# Mutating a nanobody against a Sphingomonadaceae response regulator

The target is a putative response regulator receiver protein from Sphingomonadaceae, possibly one domain of a longer protein.

Target sequence: MAINKNESAVRRALLVEDDEGVRRSLQLLLHWRGYDVRSYAGAASALTSGDVESADLLIADFNLPDGTGLDVLRSLRNRGWRGRSILITGFHTPAIEADARAQGFDSVLEKPLRQQTLLAAL

The site combines a helical patch (Ala43, Ala44, Ser45, Leu47, Thr48), a loop from Asn63 to Gly67, and polar helical residues (Glu20, Asp71, Ser75, Asn78, Arg79). The binder is a nanobody, and both chains are numbered sequentially, with no antibody numbering scheme.

Starting binder: EVQLVESGGGLVQPGGSLRLSCTASGMTSTRYTMGWYRQAPGNQRELAATITNKGRLTYADSVKGRFTISRDKNTVYLQMNSLKPEDTAVYYCHLFTWDSVTGSSSYWGQGTQVTVSS

Computed backbone of the complex, before any changes:
Amino acid sequence: MAINKNESAVRRALLVEDDEGVRRSLQLLLHWRGYDVRSYAGAASALTSGDVESADLLIADFNLPDGTGLDVLRSLRNRGWRGRSILITGFHTPAIEADARAQGFDSVLEKPLRQQTLLAAL
Amino acid sequence: EVQLVESGGGLVQPGGSLRLSCTASGMTSTRYTMGWYRQAPGNQRELAATITNKGRLTYADSVKGRFTISRDKNTVYLQMNSLKPEDTAVYYCHLFTWDSVTGSSSYWGQGTQVTVSS
């Protein structure tokens, strides 16, 4: 009972994806894996949320209407966030892969996503 | 100093229309997103619509086809048509700016009440 509430059994995922179908599919999959999912269609709305700093996992699309998934991770890291991170991209190049890894993304996945591929990266 | 001045809220019957406006001053960033969030009683604040400095638009699913965001220089407008009682909320103007060193900053207006009631 002395253990404070910072030790959580519920993992929180921040999902940033502008395509509604992809966003809904990923939200359902992550929910099935036990995540409390907070999803957003853009970078500004995601980064403006009061709960983003407490997320355990970031999944961000590279192309967003108002920035990139790289911009999102960079902003979170500048705020002291140190969670796990996955970049999703429909335009997968060695340059994007290298930049994402250099900025600290743990995984880079190409769209269209297979469920098994995403689950393996979690 | 960034300042956001909102106007245009009010009381309207279902099916009616309102136009919100928000003027930003004191901006120093050229890379930004302006938009509108709304908060109904008992709910969390949610995105309604955004527009970037380059004109890219984003809408919440609940307002697509009924709301139109636009921008003229440093003023953003939200045209709200076919209003429903569930659109009743305080609407907040929002400015989001990117900074190459620190990441990002958020600025909020004071909010304007929109009430849709028969």
């Amino acid at each position: 009972m002395a253990i404070n509430k910072n030790e959580s059994a519920v993992r929180r995922a921040l999902l940033v994806e502008d395509d509604e179908g992809v966003r809904r599919s990923l939200q359902l999959l992550l929910h099935w894996r036990g995540y409390d999912v907070r999803s957003y269609a853009g970078a500004a709305s995601a980064l403006t949320s009061g709960d983003v700093e407490s997320a355990d996992l970031l999944i961000a699309d590279f192309n967003l209407p108002d920035g990139t998934g790289l911009d999102v991770l960079r902003s979170l890291r500048n705020r002291g966030w140190r969670g796990r991170s996955i970049l999703i991209t429909g335009f997968h190049t060695p340059a994007i892969e290298a930049d994402a890894r250099a900025q600290g993304f743990d995984s880079v996945l190409e769209k269209p996503l297979r469920q098994q591929t995403l689950l393996a990266a979690l | 100093e960034v300042q956001l001045v909102e106007s245009g809220g009010g009381l309207v019957q279902p099916g009616g229309s309102l136009r919100l406006s928000c003027t930003a001053s004191g901006m120093t960033s050229t890379r930004y997103t302006m938009g509108w969030y709304r908060q109904a009683p008992g709910n969390q604040r949610e995105l309604a619509a955004t527009i970037t400095n380059k004109g890219r638009l984003t809408y919440a699913d609940s307002v697509k086809g009924r709301f139109t965001i636009s921008r003229d220089k440093n003023t953003v407008y939200l045209q709200m048509n076919s209003l429903k009682p569930e659109d009743t909320a305080v609407y907040y103007c929002h400015l989001f700016t990117w900074d190459s060193v620190t990441g990002s900053s958020s600025y909020w207006g004071q909010g304007t009440q929109v009430t849709v009631s028969s």

All structures and outcomes here are computed predictions, plausible but untested by measurement. Each round mutates the baseline, the best design so far, and is compared with it.

## Round 1

It seems that p.Arg31Tyr + p.Thr33Tyr + p.His94Trp + p.Gly103Leu is very unfavorable to predicted binding. In the baseline, CDR1's Arg31 forms a salt bridge with target Asp71 and Thr33 rests against target Ala44. In CDR3, His94 lies on target Thr48, while Gly103 skims target Ser75 and Asn78. The variant cannot be placed reliably. Added bulk and lost charge are both plausible causes, and the baseline stays.

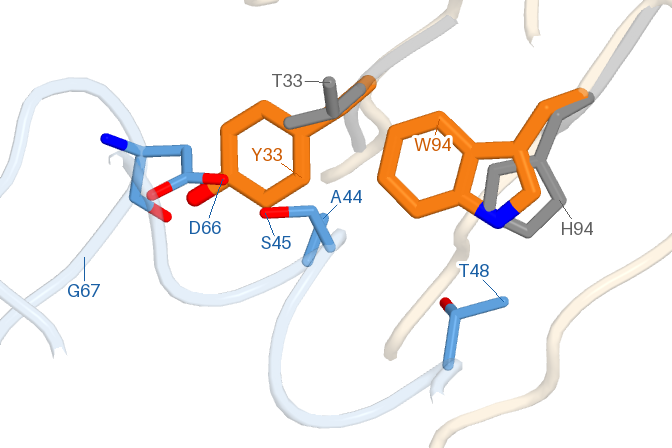
Binder p.Thr33Tyr and p.His94Trp, overlaid on the baseline pose near target Ala44 and Thr48, with old side chains gray, new ones orange and target residues blue. Here and below, any dashes link polar atoms that lie close in one sampled model; the text goes by what most predictions agree on, which may be fewer bonds.

## Round 2

One change is made to the binder: p.Phe96Tyr. The predicted outcome for binding is a steep decline. Phe96, in CDR3, sits against target Ala44 and Leu47, and with tyrosine no dependable pose emerges. The only addition is a hydroxyl, which this nonpolar patch may have neither room nor a hydrogen-bonding partner for. Phe96 stays.

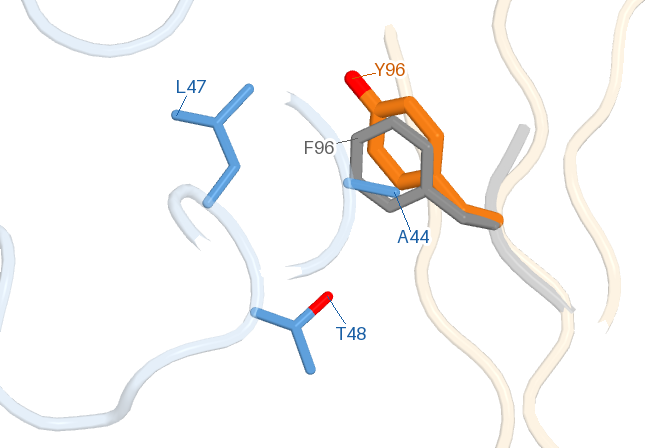
Binder p.Phe96Tyr, overlaid on the baseline pose beside target Ala44, Leu47 and Thr48.

## Round 3

In silico, the p.Arg31His variant's affinity falls far below the baseline's. Histidine is shorter than arginine and mostly uncharged, so it is a poor substitute in the salt bridge to target Asp71. That may contribute, though the variant's placement is too uncertain to show it. Arg31 is retained.

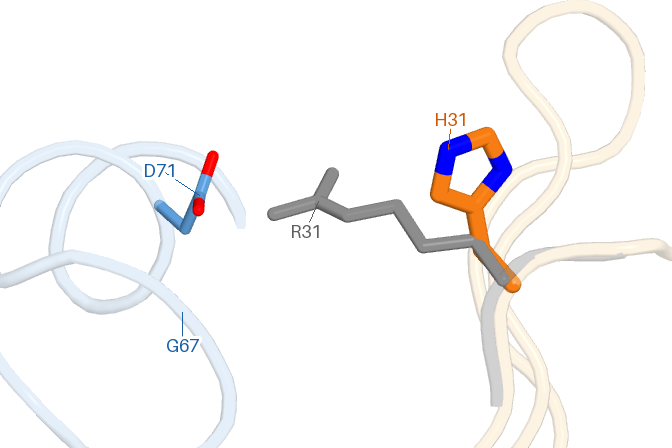
Binder p.Arg31His, overlaid on the baseline pose near target Gly67 and Asp71.

## Round 4

With p.Thr52Met + p.Arg56Gln + p.Ser100Thr + p.Ser104Thr, the binder's predicted affinity falls. CDR2's Thr52 and Arg56 lean on target Asp66 and Pro65, respectively. In CDR3, Ser100 grazes target Arg74, and Ser104 hydrogen-bonds to target Ser75 and Arg79. The new contacts are unresolved. Methionine may be too long beside the target loop, but any of the four could be responsible, and none is kept.

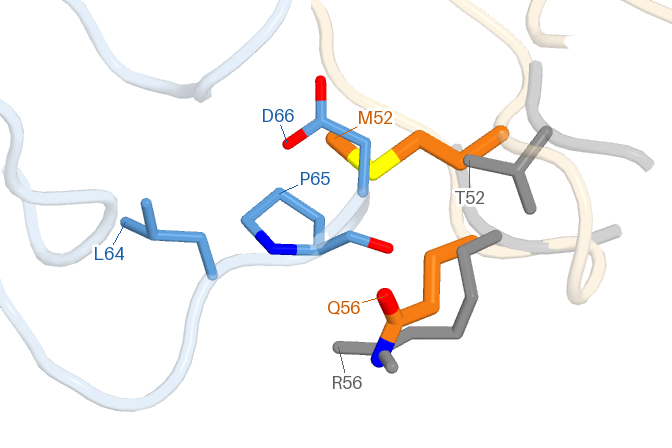
Binder p.Thr52Met and p.Arg56Gln, overlaid on the baseline pose by target Leu64, Pro65 and Asp66.

## Round 5

Basically, p.Thr52Asn + p.Gly103Ala pushes modelled binding sharply downward. An amide replaces the compact threonine against target Asp66, and a methyl appears near target Ser75 and Asn78. Either could crowd the interface, or CDR3 may need glycine's flexibility. Without a trustworthy pose these remain guesses, and the pair is dropped.

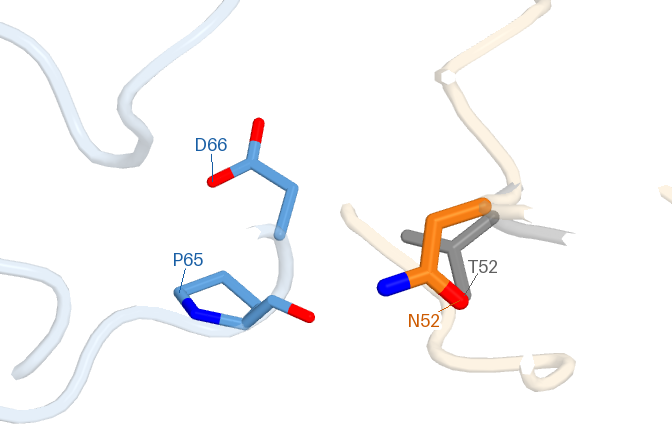
Binder p.Thr52Asn, overlaid on the baseline pose next to target Pro65 and Asp66.

## Round 6

It seems that p.Arg31Gly + p.Phe96Pro + p.Thr102Lys + p.Gly103Val is strongly unfavorable to computed binding. The set removes both the charge facing target Asp71 and the ring covering target Ala44 and Leu47. It also enlarges two CDR3 residues that only brush target Asn78, and proline may distort the binder's backbone. No clear binding arrangement results, and the baseline stands.

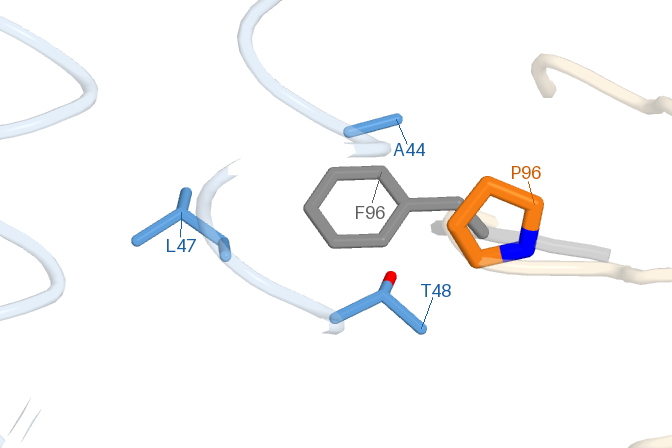
Binder p.Phe96Pro, overlaid on the baseline pose beside target Ala44, Leu47 and Thr48.

## Round 7

The binder receives p.Phe96His. The predicted outcome for binding is a large decline, with the pose left uncertain. Histidine keeps a flat ring facing target Ala44 and Leu47, but a smaller, more polar one. Taken with round 2, this suggests that an aromatic ring is not enough and that the patch prefers a nonpolar one. Phe96 remains.

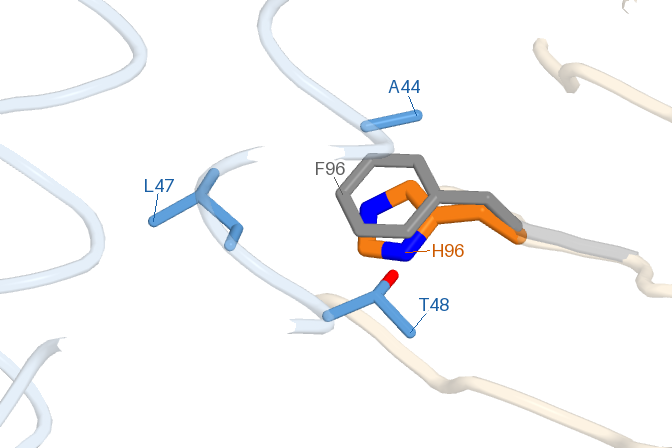
Binder p.Phe96His, overlaid on the baseline pose facing target Ala44, Leu47 and Thr48.

## Round 8

In silico, the p.Thr58Ala + p.Gly103Ser variant's affinity drops steeply relative to the baseline. CDR2's Thr58 has only glancing contact with target Ala41 and Pro65, as Gly103 does with target Ser75 and Asn78. These contacts do not explain such a loss, and the variant has no reliable placement. Every set replacing Gly103 has lost heavily, though none isolates it. Both mutations are discarded.

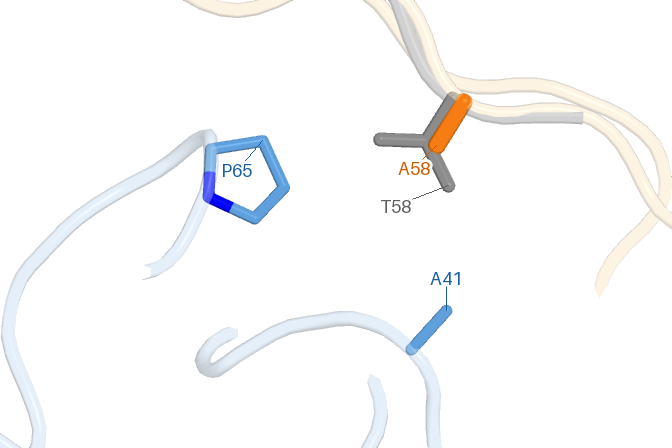
Binder p.Thr58Ala, overlaid on the baseline pose near target Ala41 and Pro65.

## Round 9

With p.Trp98Phe + p.Ser105Asp, both in CDR3, predicted affinity falls. Trp98 spans target Ala43, Leu47 and Asp71 and hydrogen-bonds to the backbone of target Asp66, whereas Ser105 has no lasting target contact. Phenylalanine is smaller and lacks the indole NH, a possible cost. However, the pose is doubtful and the two effects cannot be separated. The baseline is unchanged.

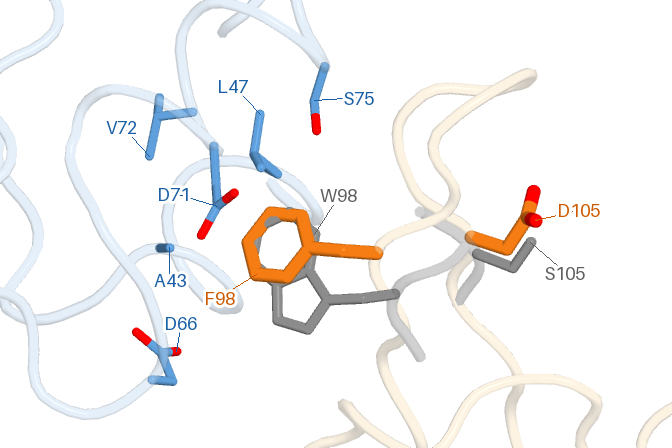
Binder p.Trp98Phe and p.Ser105Asp, with target Ala43, Leu47, Asp66, Asp71, Val72 and Ser75.

## Round 10

Basically, p.Asn53Tyr pushes predicted binding upward. Asn53, in CDR2, makes no consistent target contact, while tyrosine reaches target Asp66 and lies against it. Binder Thr52 now touches target Pro65 and hydrogen-bonds to its backbone, and binder Trp98 gains contact with target Val72.

The salt bridge from binder Arg31 to target Asp71 disappears, so that bond is not indispensable. A closer fit along the target loop presumably outweighs its loss. This variant becomes the baseline.

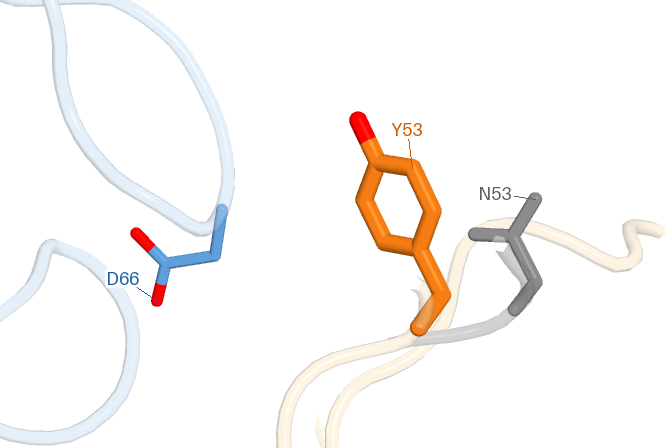
Binder p.Asn53Tyr beside target Asp66.

## Round 11

It seems that p.Thr33Trp + p.Thr52Asn + p.Trp98Leu + p.Thr102Asn is highly unfavorable to modelled binding. A large indole replaces the threonine at target Ala44, and asparagine replaces the one bonded to the backbone of target Pro65. Leucine shrinks Trp98's broad footprint, while position 102 only skirts target Ser75 and Asn78. The complex is too uncertain to assign blame, and the baseline holds.

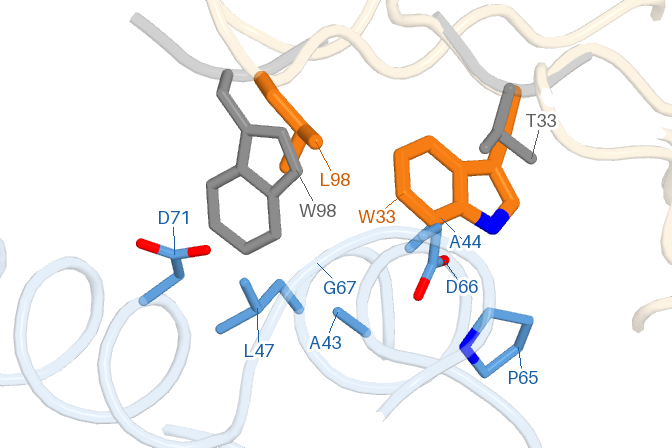
Binder p.Trp98Leu and p.Thr33Trp, overlaid on the baseline pose near target Ala44, Leu47, Asp66 and Asp71.

## Round 12

The binder is given p.Tyr53Ile + p.Lys54Ala + p.Phe96Trp + p.Thr102Ile. The predicted outcome for binding is a severe decline, without a credible pose. The ring against target Asp66 is removed, and the light contacts of Lys54 with target Pro65 and of Thr102 with target Ser75 and Asn78 may also change. Tryptophan could be too large for target Ala44 and Leu47, though it is not tested alone. Nothing carries forward.

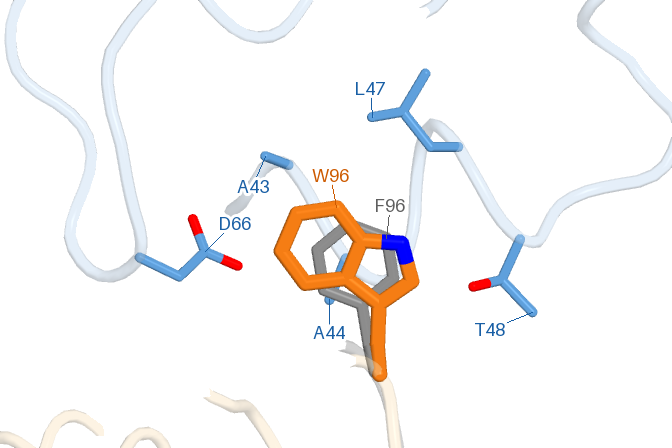
Binder p.Phe96Trp, overlaid on the baseline pose by target Ala43, Ala44, Leu47 and Thr48.

## Round 13

In silico, the p.Thr52Ser + p.Ser105Asp variant's affinity improves over the baseline. Serine keeps the hydrogen bond to the backbone of target Pro65 and the contact with target Asp66, but no longer nestles against the proline. Position 105 stays clear of the target. Elsewhere, binder Arg31 regains its salt bridge with target Asp71, and binder His94 loses a hydrogen bond to target Thr48.

Shedding a methyl may let CDR2 settle more comfortably, but an indirect effect of Asp105 is also possible. Both mutations join the baseline.

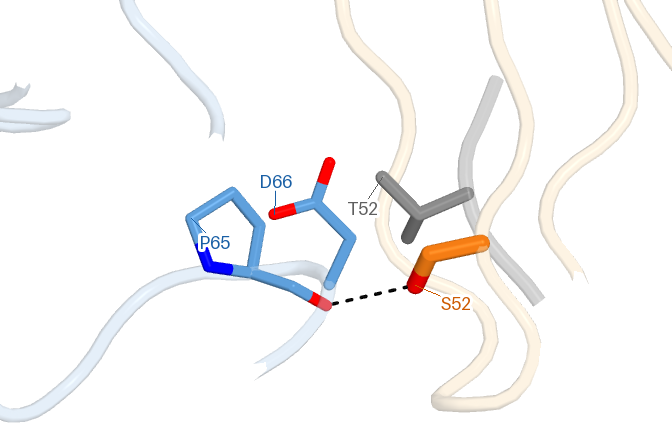
Binder p.Thr52Ser next to target Pro65 and Asp66.

## Round 14

With p.Ser52Arg + p.Lys54Asn + p.Arg56Val + p.Trp98Leu, computed affinity falls a long way. In the current baseline, Lys54 hydrogen-bonds to the backbone of target Leu64, and Arg56 pairs with target Asp18 while resting on target Pro65. Shorter, neutral residues probably cannot keep those polar links, and arginine may overfill position 52. Trp98's indole goes too. The variant's position on the target is unclear, and it is set aside.

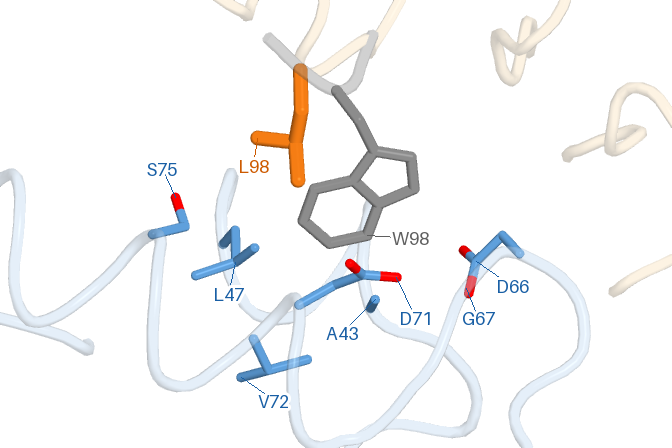
Binder p.Trp98Leu, overlaid on the baseline pose among target Ala43, Leu47, Asp66, Asp71 and Val72.

## Round 15

Basically, p.Tyr53Asn + p.Lys54Arg + p.Arg56Tyr + p.Trp98Leu pushes predicted binding far downward. Asn53 loses touch with target Asp66, and Arg54 does not keep lysine's bond to the backbone of target Leu64. Tyr56 still meets target Pro65 but cannot form the salt bridge with target Asp18. Leu98 touches only target Asp71, although binder Phe96 extends to target Ala43. A loosened hold on the target loop is the likely cost, and the baseline stays.

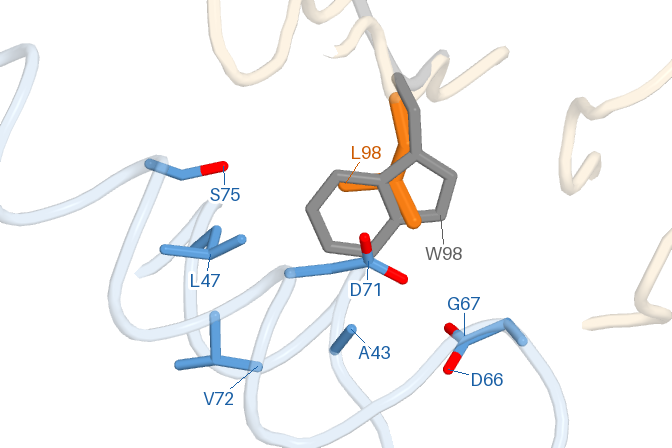
Binder p.Trp98Leu, with target Ala43, Leu47, Asp66, Gly67, Asp71 and Val72.

## Round 16

It seems that p.Trp98Leu + p.Thr102Ser, placed in the baseline, is unfavorable to predicted binding. Leucine keeps contact with target Asp71 but gives up target Ala43, Leu47, Gly67 and Val72, along with the bond to the backbone of target Asp66. Ser102 grazes target Asn78 just as threonine does. Binder Phe96 picks up target Ala43, apparently too little to compensate, and the pair is not adopted.

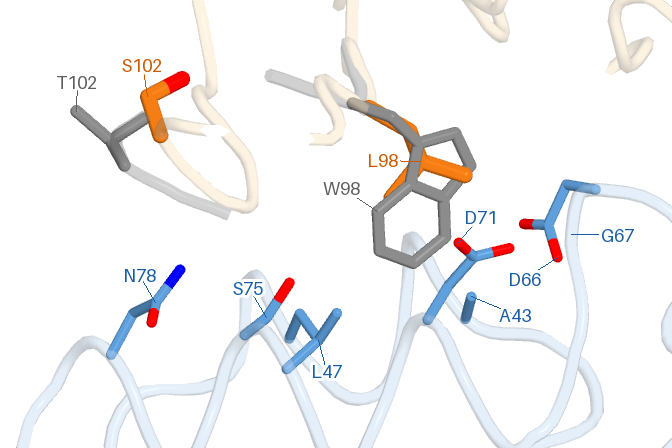
Binder p.Trp98Leu and p.Thr102Ser, with target Leu47, Asp66, Asp71 and Asn78.

## Round 17

Four changes are made to the binder: p.Ser29Phe + p.His94Gln + p.Trp98Leu + p.Thr102Ser. The predicted outcome for binding is an improvement. Gln94 hydrogen-bonds to target Thr48, where histidine simply rests against it, and the backbone of Ser102 now bonds to target Asn78. Leu98 again touches only target Asp71, and binder Phe96 reaches target Ala43. Position 29, in CDR1, has no stable target contact before or after.

Comparison with round 16 places the difference in p.Ser29Phe, p.His94Gln or both. Glutamine's flexible amide, well suited to a threonine hydroxyl, is the more direct explanation, but Phe29 could reshape CDR1. All four enter the baseline.

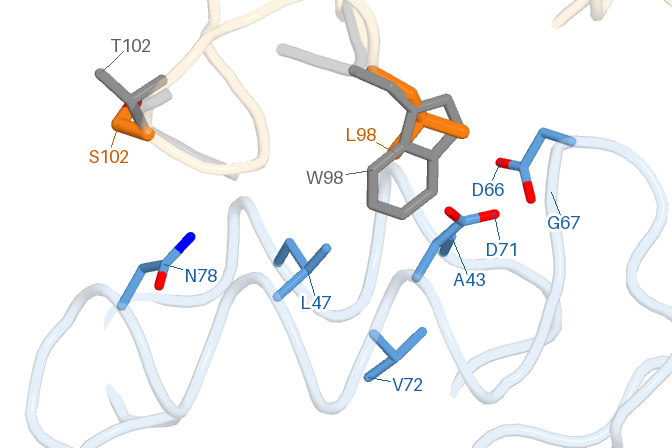
Binder p.Trp98Leu and p.Thr102Ser, shown with target Leu47, Asp71, Val72 and Asn78.

## Round 18

In silico, the p.Tyr53Leu variant's affinity declines sharply relative to the baseline. Leucine does not maintain tyrosine's contact with target Asp66, and neighboring binder Lys54 loses its hydrogen bonds to the backbone of target Leu64 and Gly67. The longer, flat tyrosine probably steadies CDR2 against the target loop in a way that neither leucine nor asparagine can. Tyr53 is kept.

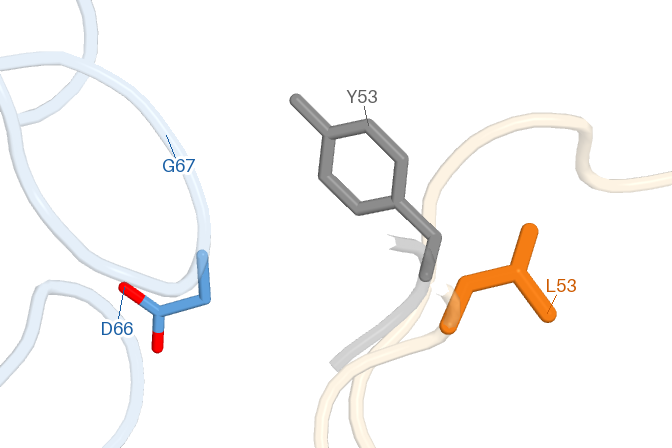
Binder p.Tyr53Leu near target Asp66 and Gly67.

## Round 19

With p.Tyr53Phe + p.Phe96Leu + p.Leu98Phe + p.Ser102Thr, predicted affinity falls steeply. Position 53 loses its hydroxyl beside target Asp66, and position 96 loses the ring covering target Ala43, Ala44 and Leu47. Bulk is added at position 98, facing target Asp71, and at 102, whose backbone bonds to target Asn78. No convincing pose shows which change matters, so the value of Tyr53's hydroxyl remains open. The baseline stands.

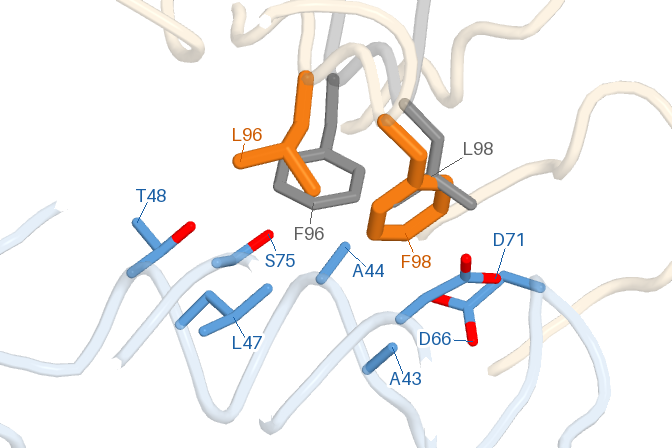
Binder p.Leu98Phe and p.Phe96Leu, overlaid on the baseline pose by target Ala43, Ala44, Leu47 and Asp71.

## The final design and what the target wants

The best design comes from round 17 and carries p.Ser29Phe + p.Thr52Ser + p.Asn53Tyr + p.His94Gln + p.Trp98Leu + p.Thr102Ser + p.Ser105Asp. It is predicted to bind far better than the start, with a confidently modelled interface.

Final binder: EVQLVESGGGLVQPGGSLRLSCTASGMTFTRYTMGWYRQAPGNQRELAATISYKGRLTYADSVKGRFTISRDKNTVYLQMNSLKPEDTAVYYCQLFTLDSVSGSDSYWGQGTQVTVSS

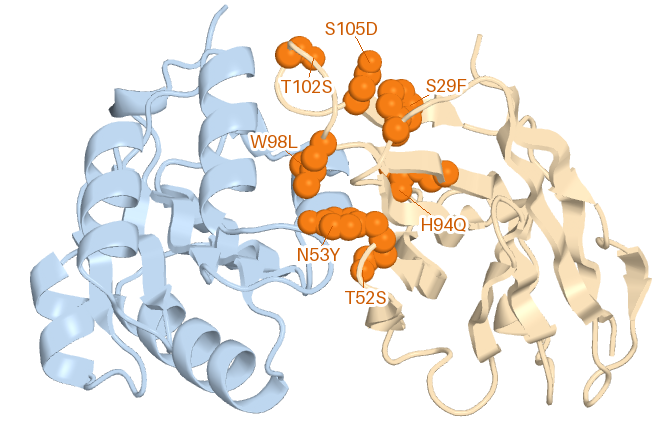
The whole final complex, with the target pale blue, the binder pale orange and side chains that differ from the start as orange spheres.

The predictions favor a nonpolar ring, binder Phe96, over target Ala43, Ala44 and Leu47, and a CDR2 fitted to the target's Leu64–Gly67 loop. There, Tyr53 lies against target Asp66, a small hydroxyl-bearing residue at 52 and Lys54 bond to the target's backbone, and Arg56 rests on target Pro65. Of these, Phe96 and Tyr53 have the clearest support from single mutations.

Around this core, the favored design places a positive Arg31 opposite target Asp71 and offers hydrogen bonds from Gln94 to target Thr48, from the Ser102 backbone to target Asn78, and from Ser104 to target Ser75 and Arg79. Leucine at 98 comes out ahead only alongside Phe29 and Gln94.

The predictions argue against polar rings at binder position 96, leucine or asparagine at 53, and histidine at 31. Larger residues at 33 and 52 and replacements for Gly103 also look risky, although that evidence comes only from combined mutations.